# Editing a nanobody against a PIN domain-containing protein

The target is a PIN domain-containing protein from Chloroflexota.

Target sequence: MLRAFFDSSVLFSAAYSKTGHAHDLVRISAQGDLIIVVSNFVVGEARHNLSDLKVQKLTDLDQILSKASIEIVHVAKEEIIDAAHLIVLKDAPILAAAKAAKVDMLVSLDKKHILGRPELADYIGAAILSPKEAIEHIRGYDKL

Starting nanobody, numbered sequentially along the chain: EVQLVESGGGLVQAGGSLRLSCVASGIKLNSFANAWYRQPPGNERDWVATILGSLKWYADSVKGRFTVSRDNAKNTLYLQMNSLEPEDTATYYCWDGKNDIWGQGTLVTVSS

Computed backbone of the complex, before any changes:
């Protein structure tokens, strides 16, 4: 079964809207076809951003975390410091977590710092994909 | 019947402490998300705290004062509330994320 690390932007998007590719990945995971890997950092960041909205959006995030196939990864400070050599410090915990979890993909909506940087994919040893690309990758994997 | 029942609310002076309990029946609390919410008089329901496995998150207004915990053997969710302030006055609800079930609520009143 494929394992995908979700950054905070993808968790936020999945909770914010039920009509999008990020939420579609949650549905795939709830069916048992994808393991969503998260860390305390990405969940905490998504909660912080959702807390500026309506309380129902935080409830929606917690439902996602209860219904999907979730794995929690823990990251040491040393791993975060190592990742900070490649990316801005605020995003280093994301790379460190994806690498430590040995996921098949890192899923992100961050076009500025994460998407489109092949050196980051090399570093974590996994594909870095948008939610749409992740769905396409999962569908292509099943066809093989 | 599936239900969540909160208890431990009451009247307390500012600076005091209360421990809320939420006992589940008909379902098992486990490593899925469980949470506490509160509804102050005349206001909308606010998020207070969430527990998922060993991970815990708190609203900024309660961080450092409140602690969420869960005892799976007793099928009970807890909220320890310390250093209570009048702004903490609310009906407190527990919530189970897997089944999307709410308790009936327990009233906490903090007097100055």
């Amino acid at each position: 079964m494929l394992r995908a690390f979700f950054d905070s932007s993808v968790l936020f998007s999945a909770a914010y809207s039920k009509t999008g590719h990020a939420h579609d990945l949650v549905r795939i995971s709830a069916q048992g076809d994808l393991i969503i890997v998260v860390s305390n950092f990405v969940v905490g960041e998504a909660r912080h951003n959702l807390s500026d909205l309506k309380v129902q959006k935080l409830t929606d995030l917690d439902q996602i975390l209860s219904k999907a196939s979730i794995e929690i990864v823990h990251v040491a400070k040393e791993e975060i410091i190592d990742a900070a050599h490649l990316i801005v410090l605020k995003d280093a915990p994301i790379l460190a977590a994806a690498k430590a979890a040995k996921v098949d993909m890192l899923v992100s909506l961050d076009k500025k710092h994460i998407l489109g940087r092949p050196e980051l994919a090399d570093y974590i040893g996994a594909a870095i994909l948008s939610p749409k690309e992740a769905i396409e990758h999962i569908r292509g994997y099943d066809k093989l | 019947e599936v239900q969540l029942v909160e208890s431990g609310g009451g009247l307390v002076q500012a600076g005091g402490s209360l421990r809320l309990s939420c006992v589940a029946s008909g379902i098992k609390l486990n490593s899925f998300a469980n949470a506490w919410y509160r509804q102050p008089p005349g206001n909308e329901r606010d998020w207070v705290a969430t527990i998922l496995g060993s991970l815990k998150w708190y609203a900024d207004s309660v961080k450092g004062r409140f602690t969420v915990s869960r005892d799976n053997a007793k099928n009970t969710l807890y909220l320890q509330m310390n250093s209570l302030e009048p702004e903490d006055t609310a009906t407190y609800y527990c919530w189970d994320g897997k089944n999307d079930i709410w308790g009936q609520g327990t009233l906490v009143t903090v007097s100055s």

All structures and binding effects described here are predicted by computer rather than measured in a laboratory.

## Around the target helix bearing Asp62

The mutant bearing serine in place of Ala33 is predicted to bind far worse than the baseline, the best design so far, which here is the starting nanobody. Ala33, in CDR1, rests against the target's Asp62 and hydrogen-bonds through its backbone to the target's Ser66. Serine instead pairs backbone to backbone with the target's Ile70, while the binder's Asp100 loses its hydrogen bond to the target's Gln63. The new partner suggests that the added hydroxyl shifts how the whole binder sits.

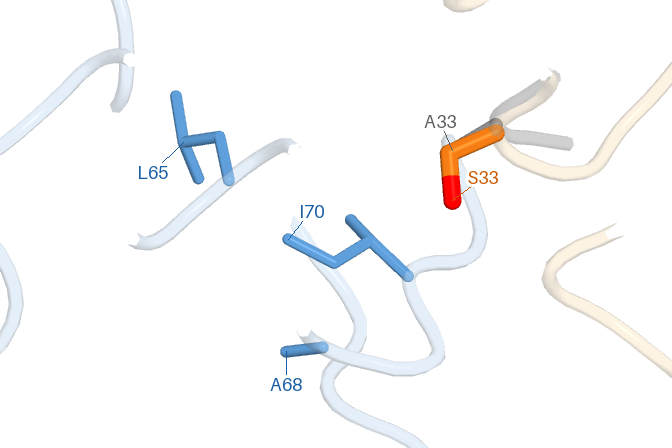
Serine (orange) in place of Ala33 (gray) near the target's Leu65, Ala68 and Ile70 (blue), with the old binder laid onto the new pose. Each close-up shows one of several predicted models, with close polar atoms joined by dashes; the text follows the consensus of the predictions, so the two can differ.

Let's talk about aspartate in place of Thr50. It severely hurts predicted binding. Thr50, in CDR2, lies against the target's Arg47 and Asp62 and hydrogen-bonds to the latter. The mutant cannot be placed reliably on the target. Aspartate might attract the arginine, but repulsion from Asp62 and the loss of a hydrogen-bond donor probably matter more.

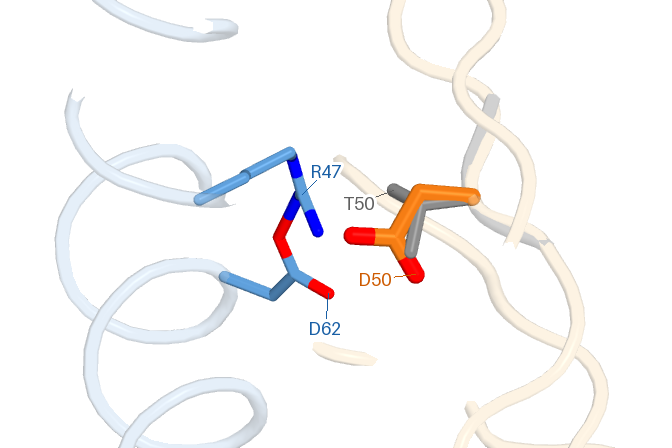
Aspartate in place of Thr50, laid onto the earlier pose beside the target's Arg47 and Asp62.

Valine in place of Trp95 is worth a look, because it greatly impairs modelled binding. This CDR3 tryptophan spreads across the target's Thr59, Asp62 and Gln63, and with valine no dependable binding arrangement emerges. A short, branched side chain presumably cannot cover a turn of helix as the broad ring does.

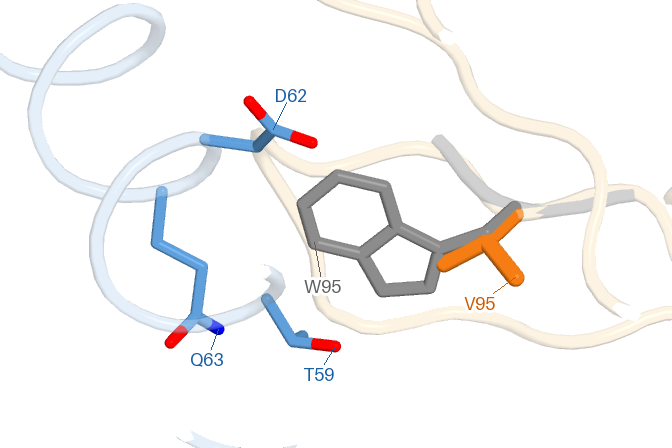
Valine in place of Trp95, laid onto the earlier pose with the target's Thr59, Asp62 and Gln63.

With glycine in place of Asn30, the binder is expected to stick far less well than the baseline. This CDR1 asparagine makes no lasting contact with the target, yet the mutant's placement becomes uncertain. The contacts do not explain this, though glycine may loosen the loop.

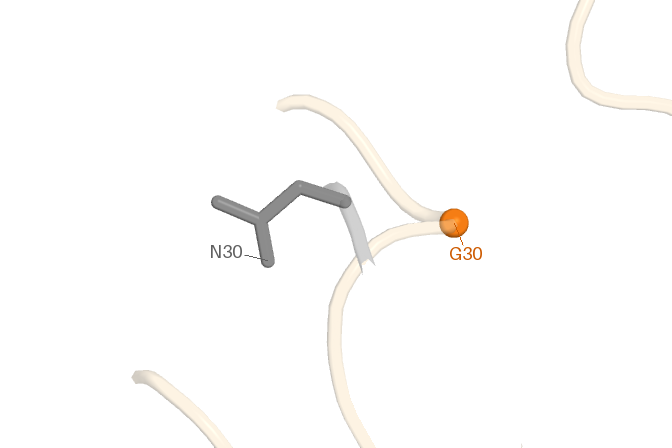
Glycine in place of Asn30, with no target residue close enough to draw.

Consider asparagine in place of Ala35. It sharply weakens computed binding. Ala35, in CDR1, only grazes the target's Asp62, and the mutant has no convincing fit. There may be too little room here for a larger, polar group.

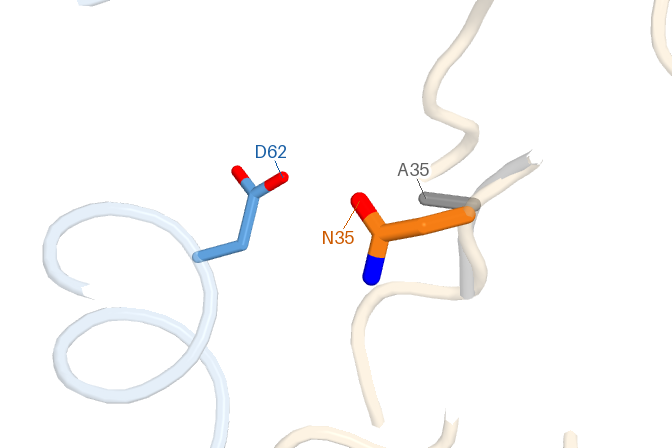
Asparagine in place of Ala35, laid onto the earlier pose next to the target's Asp62.

Phenylalanine in place of Lys98 deserves a look, because it improves predicted binding. The CDR3 lysine merely brushes the target's Ser66 and Lys67, whereas the ring settles against both. It probably covers the nonpolar stem of Lys67 while removing a charge that could repel it. The mutant comes out ahead even though the binder's Asp100 loses its hydrogen bond to the target's Gln63, and it becomes the baseline.

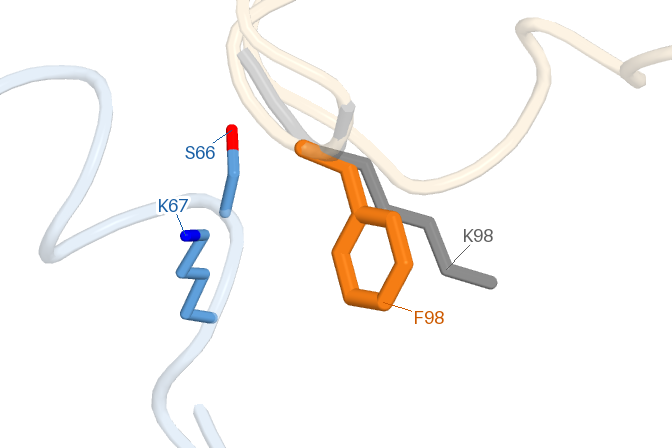
Phenylalanine in place of Lys98, with the target's Ser66 and Lys67.

## CDR2 and the surface around the target's Asn40 and Ile72

The binder bearing arginine in place of Gly53 is predicted to stick better than the baseline. Glycine has no steady partner, but arginine hydrogen-bonds to the backbone of the target's Ile70 and lies against its Ile72. This seems to suit an exposed strand, where a long stem can cover a hydrophobic side chain while a polar tip meets the backbone. Arg53 joins Phe98 in the baseline.

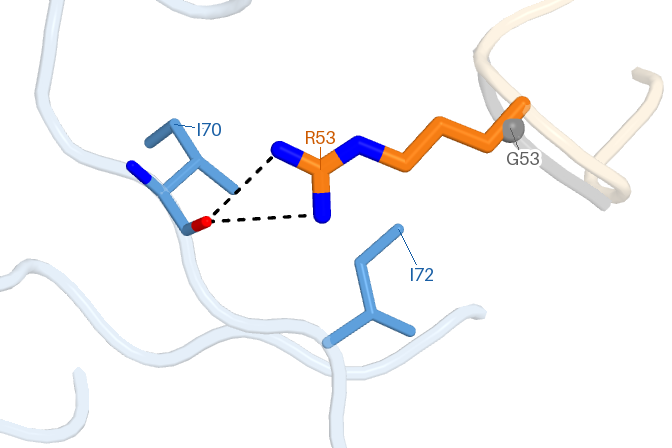
Arginine in place of Gly53, with the target's Ile70 and Ile72.

Let's turn to leucine in place of Trp57. It badly hurts modelled binding. The tryptophan hydrogen-bonds to the target's Asn40 and leans on Val43 and Arg47 of the same helix. Leucine keeps only the Arg47 contact. The binder's Leu55 now reaches the target's Val43, but that apparently cannot replace a wide ring that also donates a hydrogen bond.

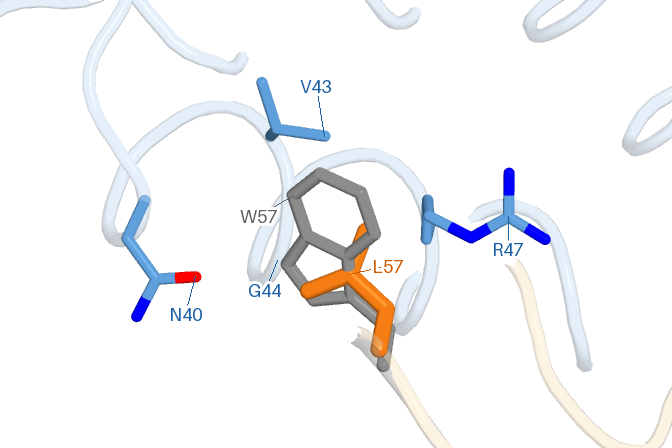
Leucine in place of Trp57, with the target's Asn40, Val43, Gly44 and Arg47.

Lysine in place of Leu55 merits attention, because it impairs computed binding. Both side chains touch the target's Asn40 and Ile72. Nearby, the binder's Trp57 gains packing against Asn40, but its Arg53 loses contact with Ile72. A second positive charge may unsettle the arginine, and lysine is probably a poorer cover for isoleucine than leucine is.

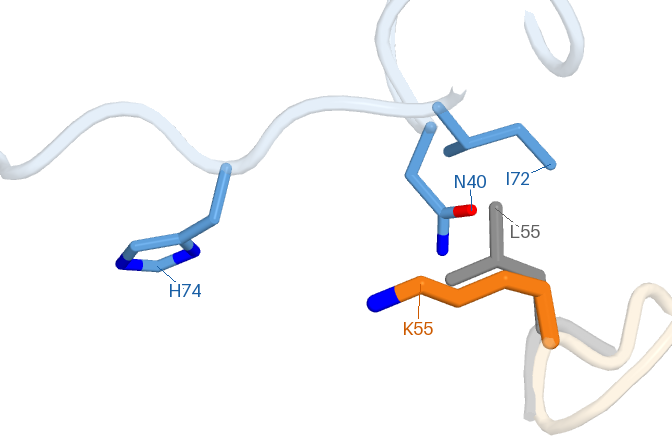
Lysine in place of Leu55, with the target's Asn40, Ile72 and His74.

The mutant with methionine in place of Arg53 is expected to bind worse than the baseline. Methionine lies against the target's Ile70 and Ile72 but cannot donate the hydrogen bond to the strand's backbone, which is the likely cost. Other binder contacts also shift: Tyr37 gains a hydrogen bond to the target's Thr59, Trp102 lets go of that residue, and Thr50 gains packing against the target's Asp62.

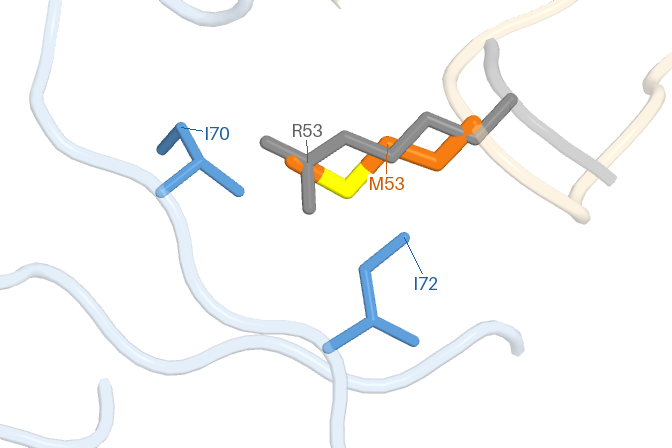
Methionine in place of Arg53, with the target's Ile70 and Ile72.

## Small residues facing the target's Asp62 and Ser66

Take tyrosine in place of Gly97. It greatly reduces predicted binding. This CDR3 glycine skims the target's Asp62, Gln63 and Ser66, and the mutant finds no reliable position on the target. A bulky ring probably cannot fit where the loop runs so near the helix.

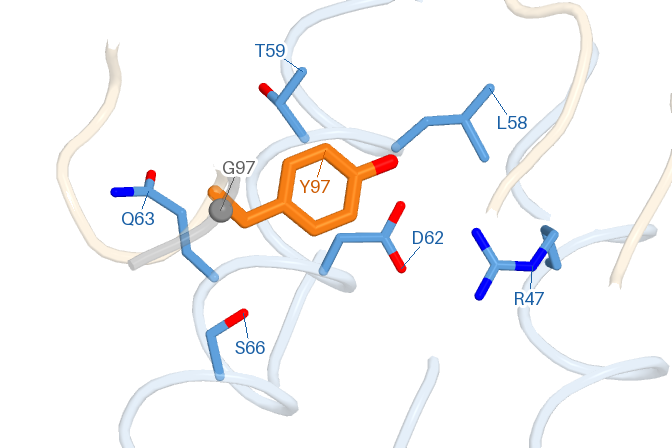
Tyrosine in place of Gly97, laid onto the earlier pose among target residues including Asp62, Gln63 and Ser66.

Asparagine in place of Ala33 is worth examining, because it impairs modelled binding. Asparagine keeps alanine's contact with the target's Asp62 and hydrogen-bonds to both its backbone and its side chain. However, the bond to the target's Ser66 goes, the binder's Thr50 loses its own bond to Asp62, and the binder's Leu52 leaves the target's Leu65. The new polar contacts appear to displace more useful ones.

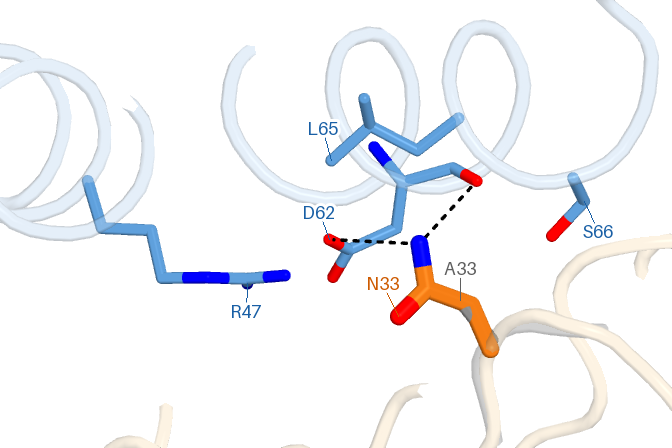
Asparagine in place of Ala33, with the target's Arg47, Asp62, Leu65 and Ser66.

## The CDR2 turn and neighbouring CDR1

The binder bearing asparagine in place of Lys56 is predicted to stick about as well as the baseline. Lysine makes only glancing contact with the target's Asn40, and asparagine has no consistent partner, so little seems to be at stake. The baseline keeps Lys56.

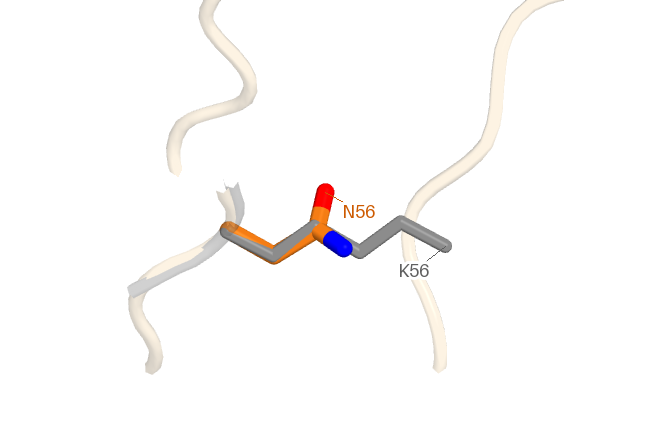
Asparagine in place of Lys56, with no target residue close enough to draw.

Let's talk about valine in place of Arg53. It hurts computed binding. Valine still touches the target's Ile72 but lacks the hydrogen bond to the Ile70 backbone. The binder's Leu52 also comes off Ile72, and its Tyr37 and Trp102 stop packing against the target's Thr59. New hydrogen bonds, from Tyr37 to Thr59 and from the binder's Phe98 backbone to the target's Lys67, apparently do not compensate.

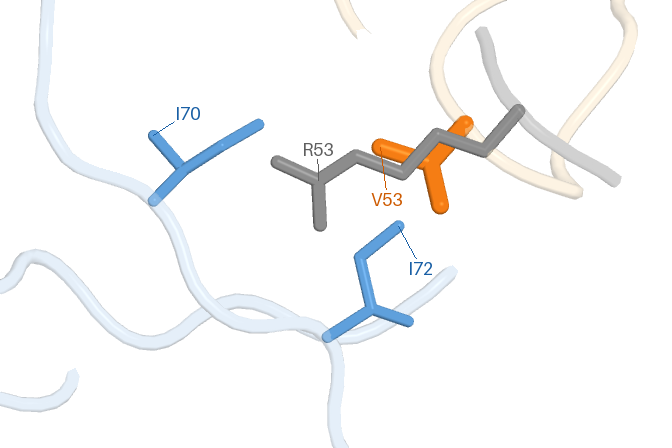
Valine in place of Arg53, with the target's Ile70 and Ile72.

Aspartate in place of Ser54 is worth a look, because it improves predicted binding. Serine has no stable contact, while aspartate hydrogen-bonds to the target's His74, in the loop just past the strand. A carboxylate is a good acceptor for histidine, and it seems to extend the interface without costing an existing contact. Asp54 is carried into the baseline.

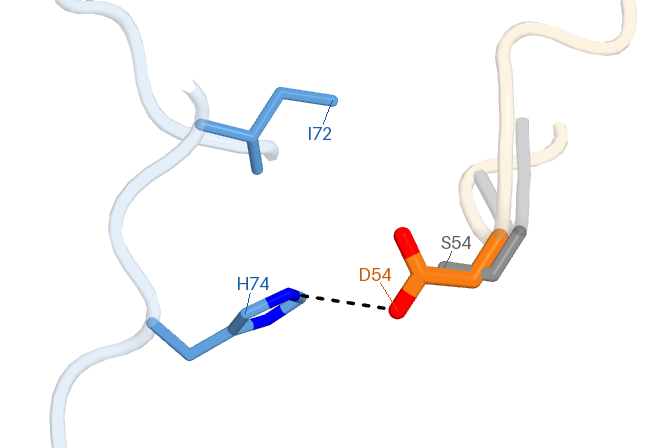
Aspartate in place of Ser54, with the target's Ile72 and His74.

With proline in place of Ala33, the binder is expected to hold about as well as the baseline. Proline nestles against the target's Asp62, Leu65 and Ser66 but gives up alanine's backbone bond to Ser66, and the binder's Thr50 loses its bond to Asp62. In return, the binder's Gly97 and Phe98 backbones bond to Ser66, with Phe98 also reaching the target's Lys67. Gains and losses appear to cancel, and Ala33 stays.

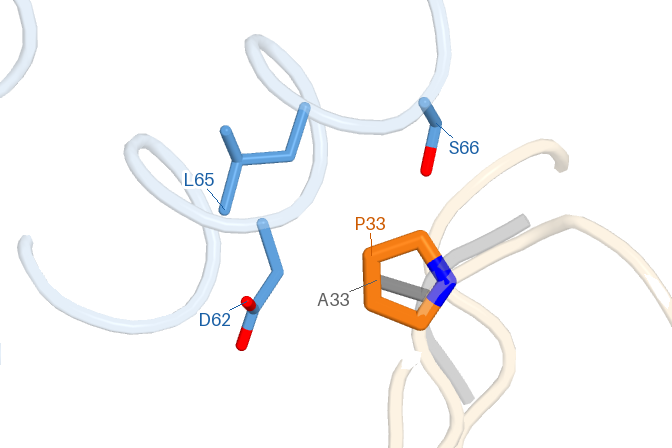
Proline in place of Ala33, with the target's Asp62, Leu65 and Ser66.

Consider isoleucine in place of Arg53. It weakens modelled binding. Contact with the target's Ile72 survives, but the bond to the Ile70 backbone again disappears. The binder's Trp102 leaves the target's Thr59, although its Tyr37, Thr50 and Phe98 gain contacts. As with methionine and valine, nonpolar contact alone seems unable to match arginine's polar tip.

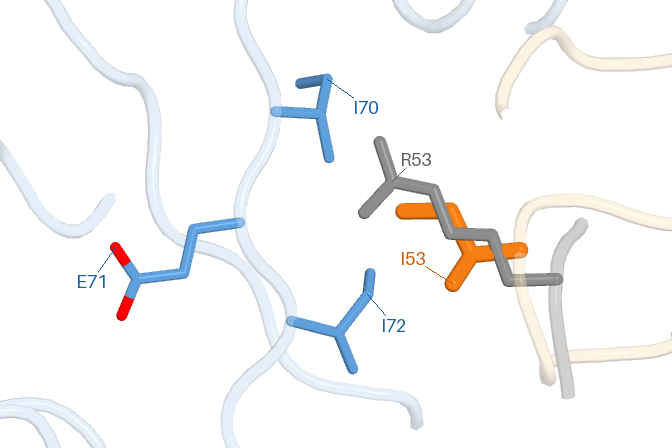
Isoleucine in place of Arg53, with the target's Ile70, Glu71 and Ile72.

## The whole interface

The best design carries arginine in place of Gly53, aspartate in place of Ser54 and phenylalanine in place of Lys98. It is predicted to bind far better than the starting nanobody, and its interface is modelled with confidence.

Final sequence: EVQLVESGGGLVQAGGSLRLSCVASGIKLNSFANAWYRQPPGNERDWVATILRDLKWYADSVKGRFTVSRDNAKNTLYLQMNSLEPEDTATYYCWDGFNDIWGQGTLVTVSS

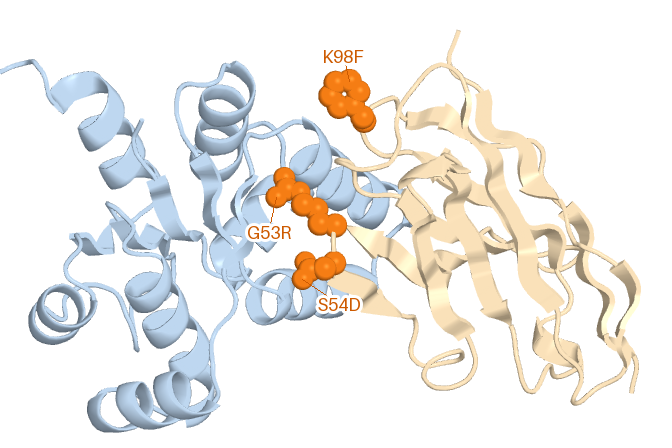
The final complex, with the target pale blue, the binder pale orange, and its Arg53, Asp54 and Phe98 side chains as orange spheres.

Against the target's helices, the predictions favor aromatic binder residues: Trp57 over the target's Val43 and Arg47, Trp95 over its Thr59, Asp62 and Gln63, and Phe98 over its Ser66 and Lys67. Along the strand and adjoining loop, they favor a long hydrogen-bond donor at binder position 53, an acceptor for the target's His74 at 54, and a hydrophobic side chain at 55. The binder's Phe32, Tyr37, Trp47, Leu52, Asp100 and Trp102 also make contact, but their preferences are untested.

Near the target's Asp62, the predictions favor threonine at binder position 50, compact nonpolar alanine or proline at 33, and small residues at 35 and 97. They argue against shrinking the interface tryptophans, placing an acid at 50 or lysine at 55, adding polar groups at 33 or 35, or making 53 purely hydrophobic. They also disfavor glycine at 30, a reminder that a residue can matter without steadily touching the target.